# Fitting a Nanobody to a Charged Helical Surface

A surface rich in glutamate and lysine poses a chemical problem: its charged groups are well solvated, so a binder must replace the water it displaces with suitable polar partners. The target here, a DUF167 domain-containing protein from a Thermoprotei archaeon, presented such a site, mostly on helices and interspersed with leucines.

Target sequence: MRPESEKVLEKSLEETPRGTRVRIVVRCEKPVEKLVVEGGELVYLTPEPAIHGRANAALKKFLLKIGFPEHQVSIVHGTRSRVKVVEIKNAGKEQVLEKLLKSLKEISHNI

Starting nanobody: DVQLQASGGGSVQAGGSLRLSCVASQNLNSFDIMGWYRQVPGSQRERVALIDSDGAIYAGSVEGRFTISRDNAKNSIYLQMNNLKPEDSAVYYCRATTNRGYWGQGTQVTVSS

Predicted structure:
Amino acid sequence: MRPESEKVLEKSLEETPRGTRVRIVVRCEKPVEKLVVEGGELVYLTPEPAIHGRANAALKKFLLKIGFPEHQVSIVHGTRSRVKVVEIKNAGKEQVLEKLLKSLKEISHNI
Amino acid sequence: DVQLQASGGGSVQAGGSLRLSCVASQNLNSFDIMGWYRQVPGSQRERVALIDSDGAIYAGSVEGRFTISRDNAKNSIYLQMNNLKPEDSAVYYCRATTNRGYWGQGTQVTVSS
């Protein structure tokens, strides 16, 4: 686990009464699909085009792969923006942080 | 309700080894992630290692020295701690995560120089 990644994730997460909100910057038309920490932000890279509904669908599908059930995940801000806020219902900040840290490990090690 | 029993702590000289165990009250496949945390008095708990079905990740301060593993038949995770240093002295807690987090009671590790 890298300290800078953990600090960025802590800053990107907000626990709410119903779950946890995650601020994610989406970058489209990339040759990969993954989460990275870049420029002090949590960034989702996707091959999908910068067409509003495609990137949102890709992000939700990716979050399912890393362990967030689809019925618990919604984009609550920025559905038409590259900066999005995702809400994960019934999940605490620490639980969300652990899953995101696991998803980032290969990226940090392979520079 | 989930119960986690951590054990295996003790005192050891620097350079020594210890193996921590954590037994869960239910099958490990019911958890998304399990792990070990540690805490020194006056500080927040820090992550030491996390494990899921895809593998493990470690804090940089312990990478190469500590190994987390699972034994589903025993409903247990372990932390093998090699080349221990005085700064590894802490209370070690196991953790299991679903959409909620569960903590064990902790086991003391003391490393003397």

All structures and effects on binding were computed rather than measured, each verdict resting on how a predictive model judged the interface. Numbering runs sequentially along each chain and follows no antibody convention.

In the starting model, the binder's framework residue Tyr37 hydrogen-bonded to target Glu94 and Glu98, while its Arg47 formed salt bridges with target Glu6 and Glu94. Each binding loop supplied another charge pair: Asp32 in CDR1 with target Lys99, Asp52 in CDR2 with target Lys102, and Arg95 in CDR3 with target Glu98. Each trial mutated the working design, meaning the best binder so far, and was compared with it.

## CDR3 beside target Gln95

Predicted affinity after Gly101→Val was greatly reduced. This CDR3 glycine had only grazed target Gln95, yet the variant had no reliable bound pose. Glycine may have provided room or a backbone conformation unavailable to valine.

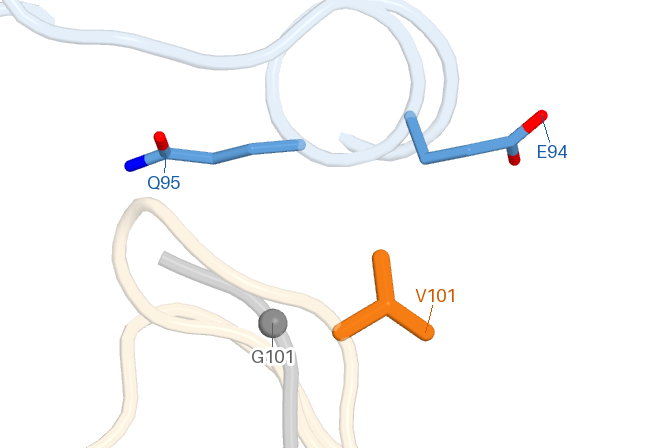
Gly101→Val near target Glu94 and Gln95, with the old side chain gray, the new one orange and target residues blue. Dashes in these pictures mark polar contacts in a single prediction; the text follows the consensus of the predictions, so the two can differ.

## CDR2 along the target's lysines

Set against the working design, the Leu50→Ile variant was predicted to be an inferior binder. The leucine had rested against target Glu98 and Lys102, whereas the variant could not be placed confidently. Because these side chains are isomers, shape probably mattered more than hydrophobicity.

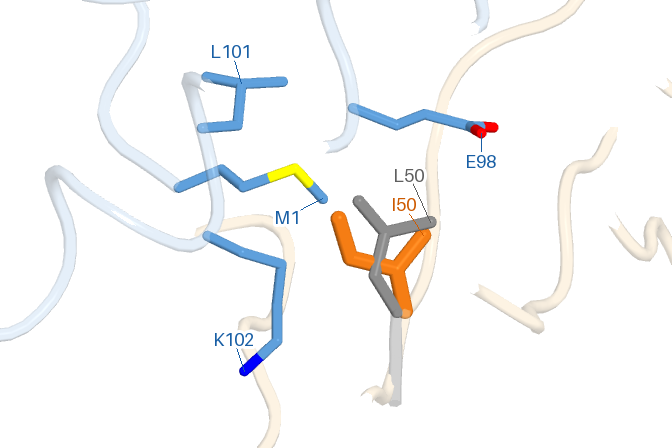
Leu50→Ile, laid onto the earlier pose, with target Met1, Glu98, Leu101 and Lys102.

The Asp54→Trp variant was predicted to associate less readily than the working design. The aspartate had made marginal contact with target Lys105, and no dependable complex emerged with tryptophan. Losing a negative charge near lysine, or adding bulk, may have been responsible.

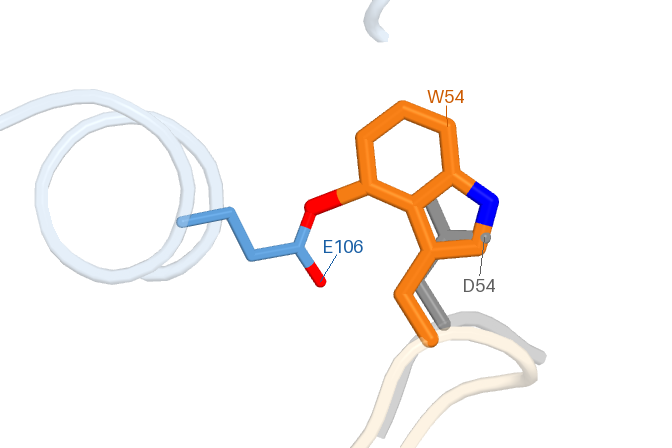
Asp54→Trp with target Glu106.

With Ala56→Val, computed binding came out much weaker. The alanine had brushed target Lys102 and Lys105, and valine left the pose uncertain. Such light contacts did not explain the large loss. The starting sequence remained the working design.

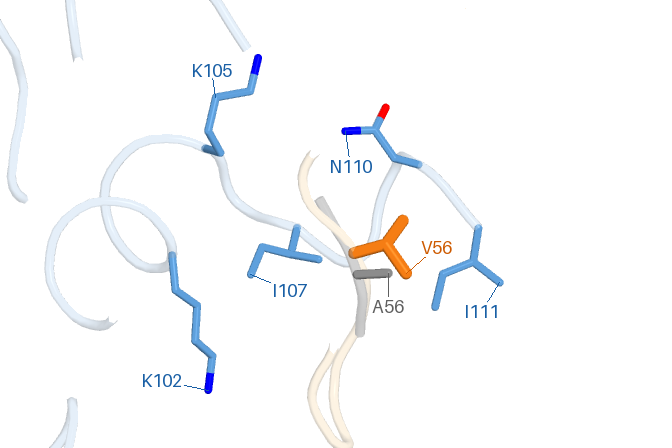
Ala56→Val with target Lys102, Lys105 and Ile107.

## CDR3 facing target Glu98

Predicted affinity after Thr97→Ser and Thr98→Ser together was improved. Binder Ser97 kept the threonine's hydrogen bond to target Glu98 but gave up its packing against Gln95. Binder residue 98, previously grazing target Gln95 and Lys99, now grazed only Gln95. Removing two methyl groups while retaining the hydroxyls may have eased the loop's fit, although neither mutation was tested alone. Both were carried forward.

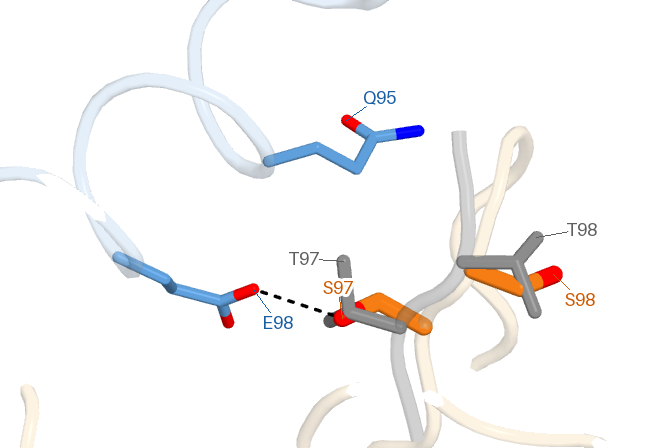
Thr97→Ser and Thr98→Ser with target Gln95 and Glu98.

## CDR2 around target Leu101 and Lys102

Compared with the new working design, the Ala59→Tyr variant showed far inferior predicted binding. The alanine had scarcely reached target Ile107, and the variant lacked a convincing pose. There may have been too little room for an aromatic ring.

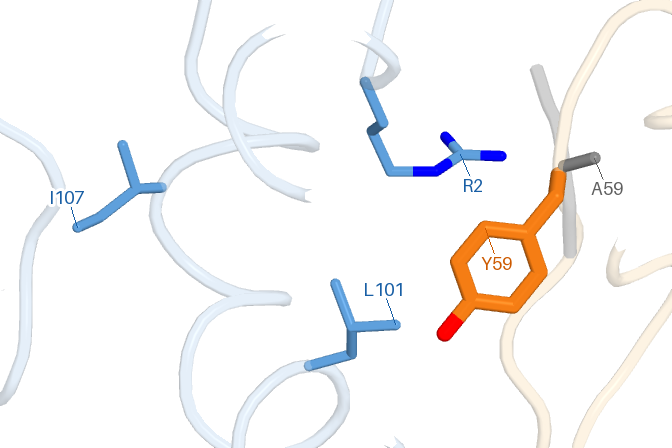
Ala59→Tyr with target Arg2, Leu101 and Ile107.

The variant carrying Ile57→Val and Arg100→Met was expected to associate less readily. The isoleucine had packed against target Leu101, Lys102 and Ile107, but valine, one carbon smaller, retained only Lys102. In CDR3, methionine brushed target Gln95 just as arginine had. Lost packing was a plausible cause, though the pairing prevented a firm assignment.

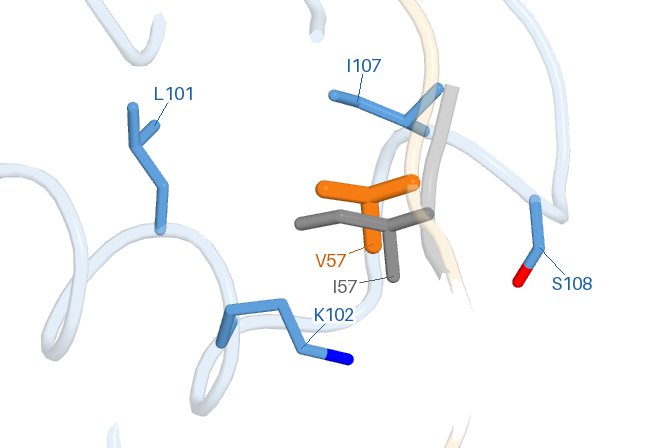
Ile57→Val with target Leu101, Lys102, Ile107 and Ser108.

With Ile57→Phe, modelled binding came out much weaker. Isoleucine's packing against target Leu101, Lys102 and Ile107 gave way to an unresolved pose. Hydrophobicity alone was apparently insufficient, perhaps because a rigid ring could not fit where the branched chain had.

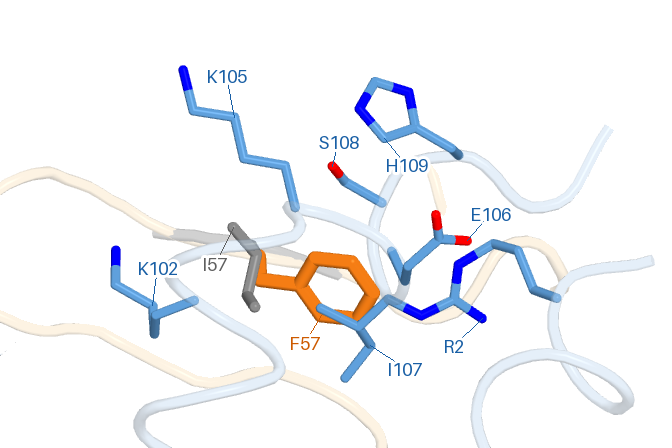
Ile57→Phe, laid onto the earlier pose, with target Lys102, Lys105 and Ile107.

Predicted affinity after Leu50→His and Asp52→Glu was sharply reduced. The leucine had contacted target Glu98, and the aspartate had packed against and salt-bridged target Lys102. The variant could not be positioned reliably. Histidine added polarity and glutamate moved the charge outward, so either could have disturbed the fit. None of these mutations was retained.

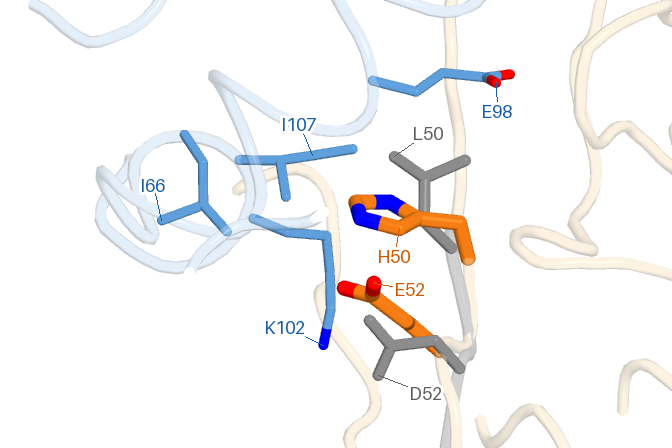
Leu50→His and Asp52→Glu, laid onto the earlier pose, with target Glu98 and Lys102.

## CDR3 near target Asn90 and Gln95

Set against the working design, the Asn99→Thr variant was predicted to be a superior binder. Both residues made a backbone hydrogen bond with target Gln95, so the local contacts did not explain the gain. Elsewhere, binder Leu50 acquired packing against target Met1, suggesting a small adjustment across the interface. Thr99 joined the working design.

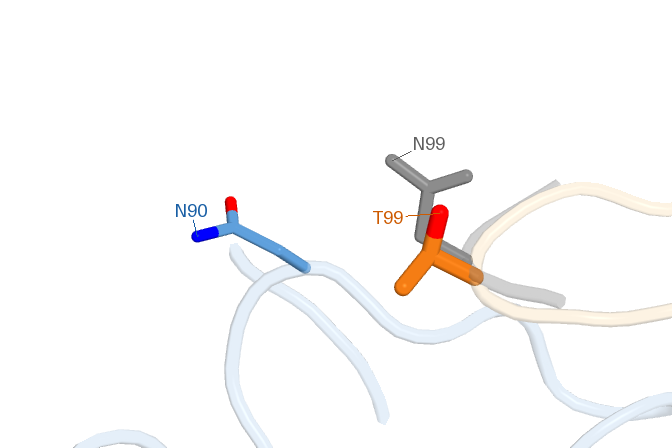
Asn99→Thr with target Asn90.

## CDR2 and CDR3 across the helix and N-terminus

The variant combining Ala59→Thr and Ser97→Thr was predicted to associate far less readily. The alanine had lightly touched target Met1, and the serine had hydrogen-bonded to target Glu98. No trustworthy pose remained. Threonine at binder position 97 had supported a pose in the starting design, which cast some suspicion on position 59 without isolating it.

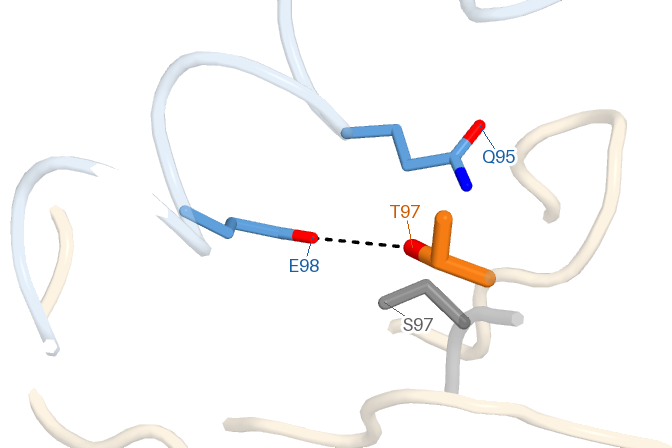
Ser97→Thr with target Gln95 and Glu98.

With Tyr58→His, computed binding came out much weaker. The CDR2 tyrosine had shared a backbone-to-backbone hydrogen bond with target Met1, whereas histidine lay against target Lys102 and Lys105 in a shifted pose. Binder Asp32 and Ile33 lost their packing on target Lys99, as did binder Arg47 on target Met1. Although the original bond used only main-chain atoms, the tyrosine side chain may have helped to position them.

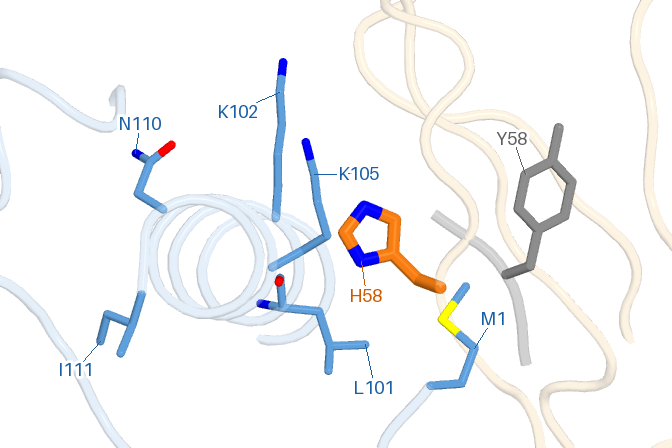
Tyr58→His with target Met1, Leu101, Lys102 and Lys105.

Predicted affinity after Asp52→Ile and Ser97→Gly was greatly reduced. The variant had no well-defined pose, and it lacked both the carboxylate that had paired with target Lys102 and the hydroxyl suited to bonding with target Glu98. Either loss could have left a target charge poorly compensated.

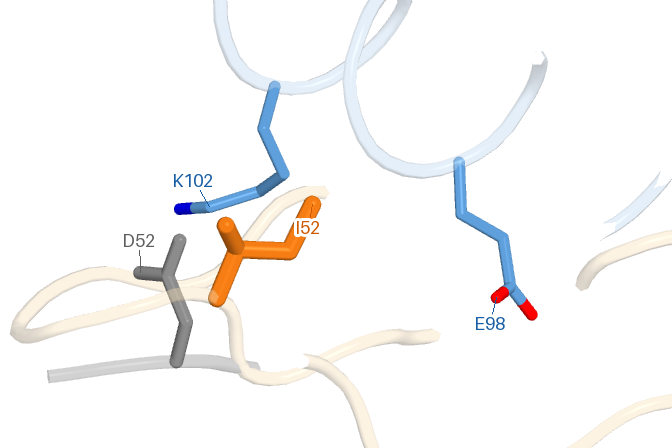
Asp52→Ile, laid onto the earlier pose, with target Glu98 and Lys102.

Measured only in the model against the working design, the Gly101→Leu variant had far inferior predicted binding. Glycine's slight contact with target Gln95 again gave way to an uncertain pose. Valine and leucine branch differently, so their shared outcome suggested a need for glycine's small size or flexibility.

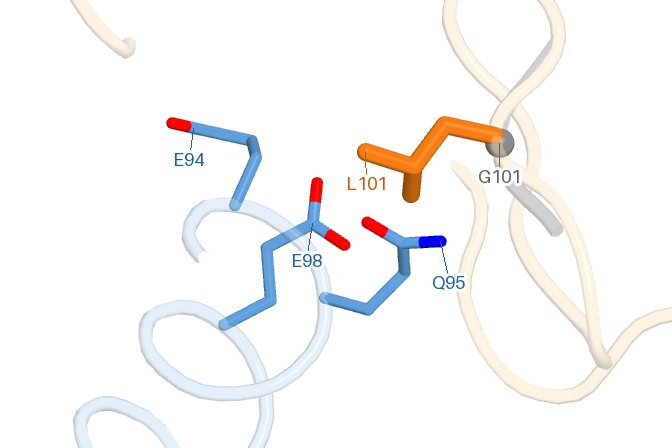
Gly101→Leu, laid onto the earlier pose, with target Glu94, Gln95 and Glu98.

The Gly55→Asn variant was expected to associate much less readily. This CDR2 glycine had formed a backbone hydrogen bond with target Lys102, and the variant could not be placed with confidence. Adding a side chain may have altered the turn presenting that bond.

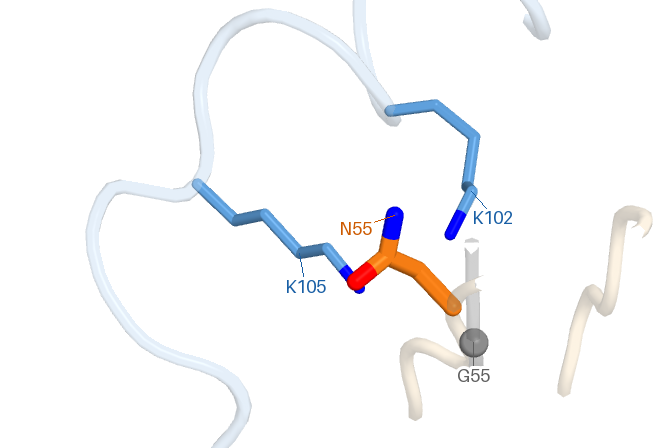
Gly55→Asn, laid onto the earlier pose, with target Lys102 and Lys105.

With Ile57→Asp, predicted binding came out far weaker. In this working design the isoleucine had packed against target Met1, Leu101, Lys102 and Lys105, and aspartate yielded no credible pose. A carboxylate might seem suited to nearby lysines, but their long hydrocarbon stems, with methionine and leucine, probably formed a nonpolar patch.

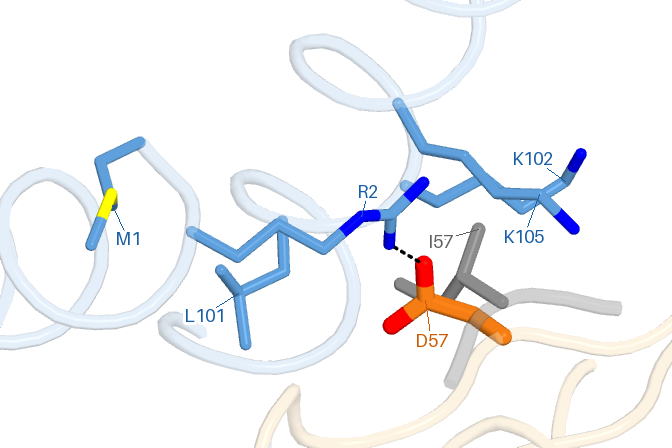
Ile57→Asp with target Met1, Leu101, Lys102 and Lys105.

Computed affinity after Asp52→Pro and Thr99→Val was sharply reduced. The aspartate had salt-bridged target Lys102, the threonine had made a backbone hydrogen bond with target Gln95, and the variant's pose was unresolved. Proline removed a charge and constrained the backbone, while valine removed a hydroxyl, and their effects could not be separated. The working design stayed unchanged through these trials.

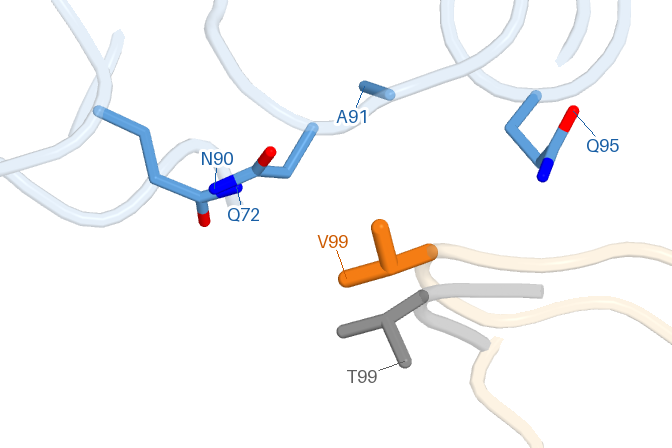
Thr99→Val, laid onto the earlier pose, with target Asn90, Ala91 and Gln95.

## CDR3 at the rim of the site

Set against the working design, the Arg100→Pro variant was predicted to be a superior binder. Arginine had only skimmed target Gln95, and proline made no persistent target contact. However, neighboring binder Thr99 exchanged its backbone hydrogen bond with target Gln95 for hydrogen bonds to that glutamine and to the backbone of target Asn90. Binder Asp32 lost its packing on target Lys99 but kept the salt bridge. Proline, which was retained, probably acted indirectly by shaping the loop.

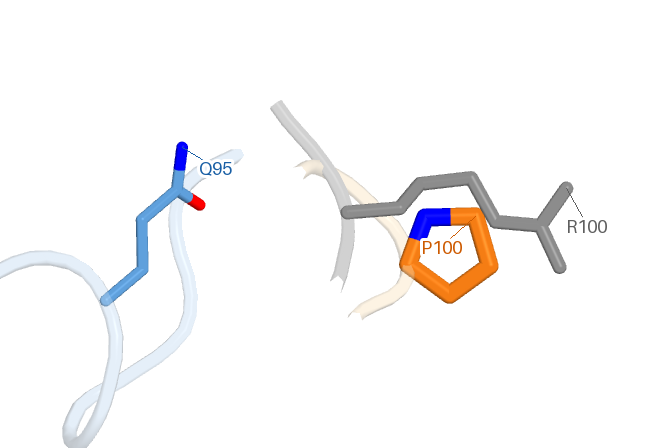
Arg100→Pro with target Gln95.

## The interface as a whole

The best design carried Thr97→Ser, Thr98→Ser, Asn99→Thr and Arg100→Pro, all in CDR3. Its predicted binding was far better than that of the starting nanobody, and its interface was modelled with moderate confidence.

Final sequence: DVQLQASGGGSVQAGGSLRLSCVASQNLNSFDIMGWYRQVPGSQRERVALIDSDGAIYAGSVEGRFTISRDNAKNSIYLQMNNLKPEDSAVYYCRASSTPGYWGQGTQVTVSS

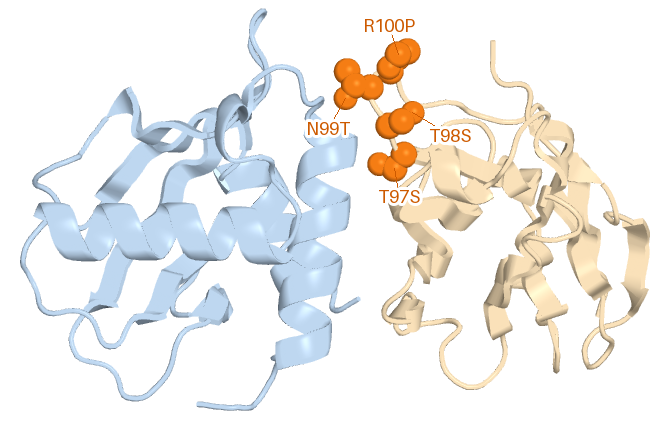
The whole final complex, with the target pale blue, the binder pale orange and side chains that differ from the start as orange spheres.

The predictions favored a binder that answered the target's charges: Arg47 for target Glu6, Glu10 and Glu94, Arg95 for target Glu98, and Asp32 and Asp52 for target Lys99 and Lys102, respectively. Binder Tyr37 added hydrogen bonds to target Glu94 and Glu98. Of these binder positions only 52 was varied, and never alone, so their importance was inferred mainly from contacts.

Aliphatic packing came from binder Ile33, Leu50 and Ile57, while Gly55 and Tyr58 supplied backbone hydrogen bonds. In CDR3, the predictions favored small hydroxyl-bearing residues at 97 to 99, followed by proline and glycine. They argued against enlarging binder Gly55, Ala56, Ala59 or Gly101, placing a ring or negative charge at 57, and substituting isoleucine at 50, tryptophan at 54 or histidine at 58.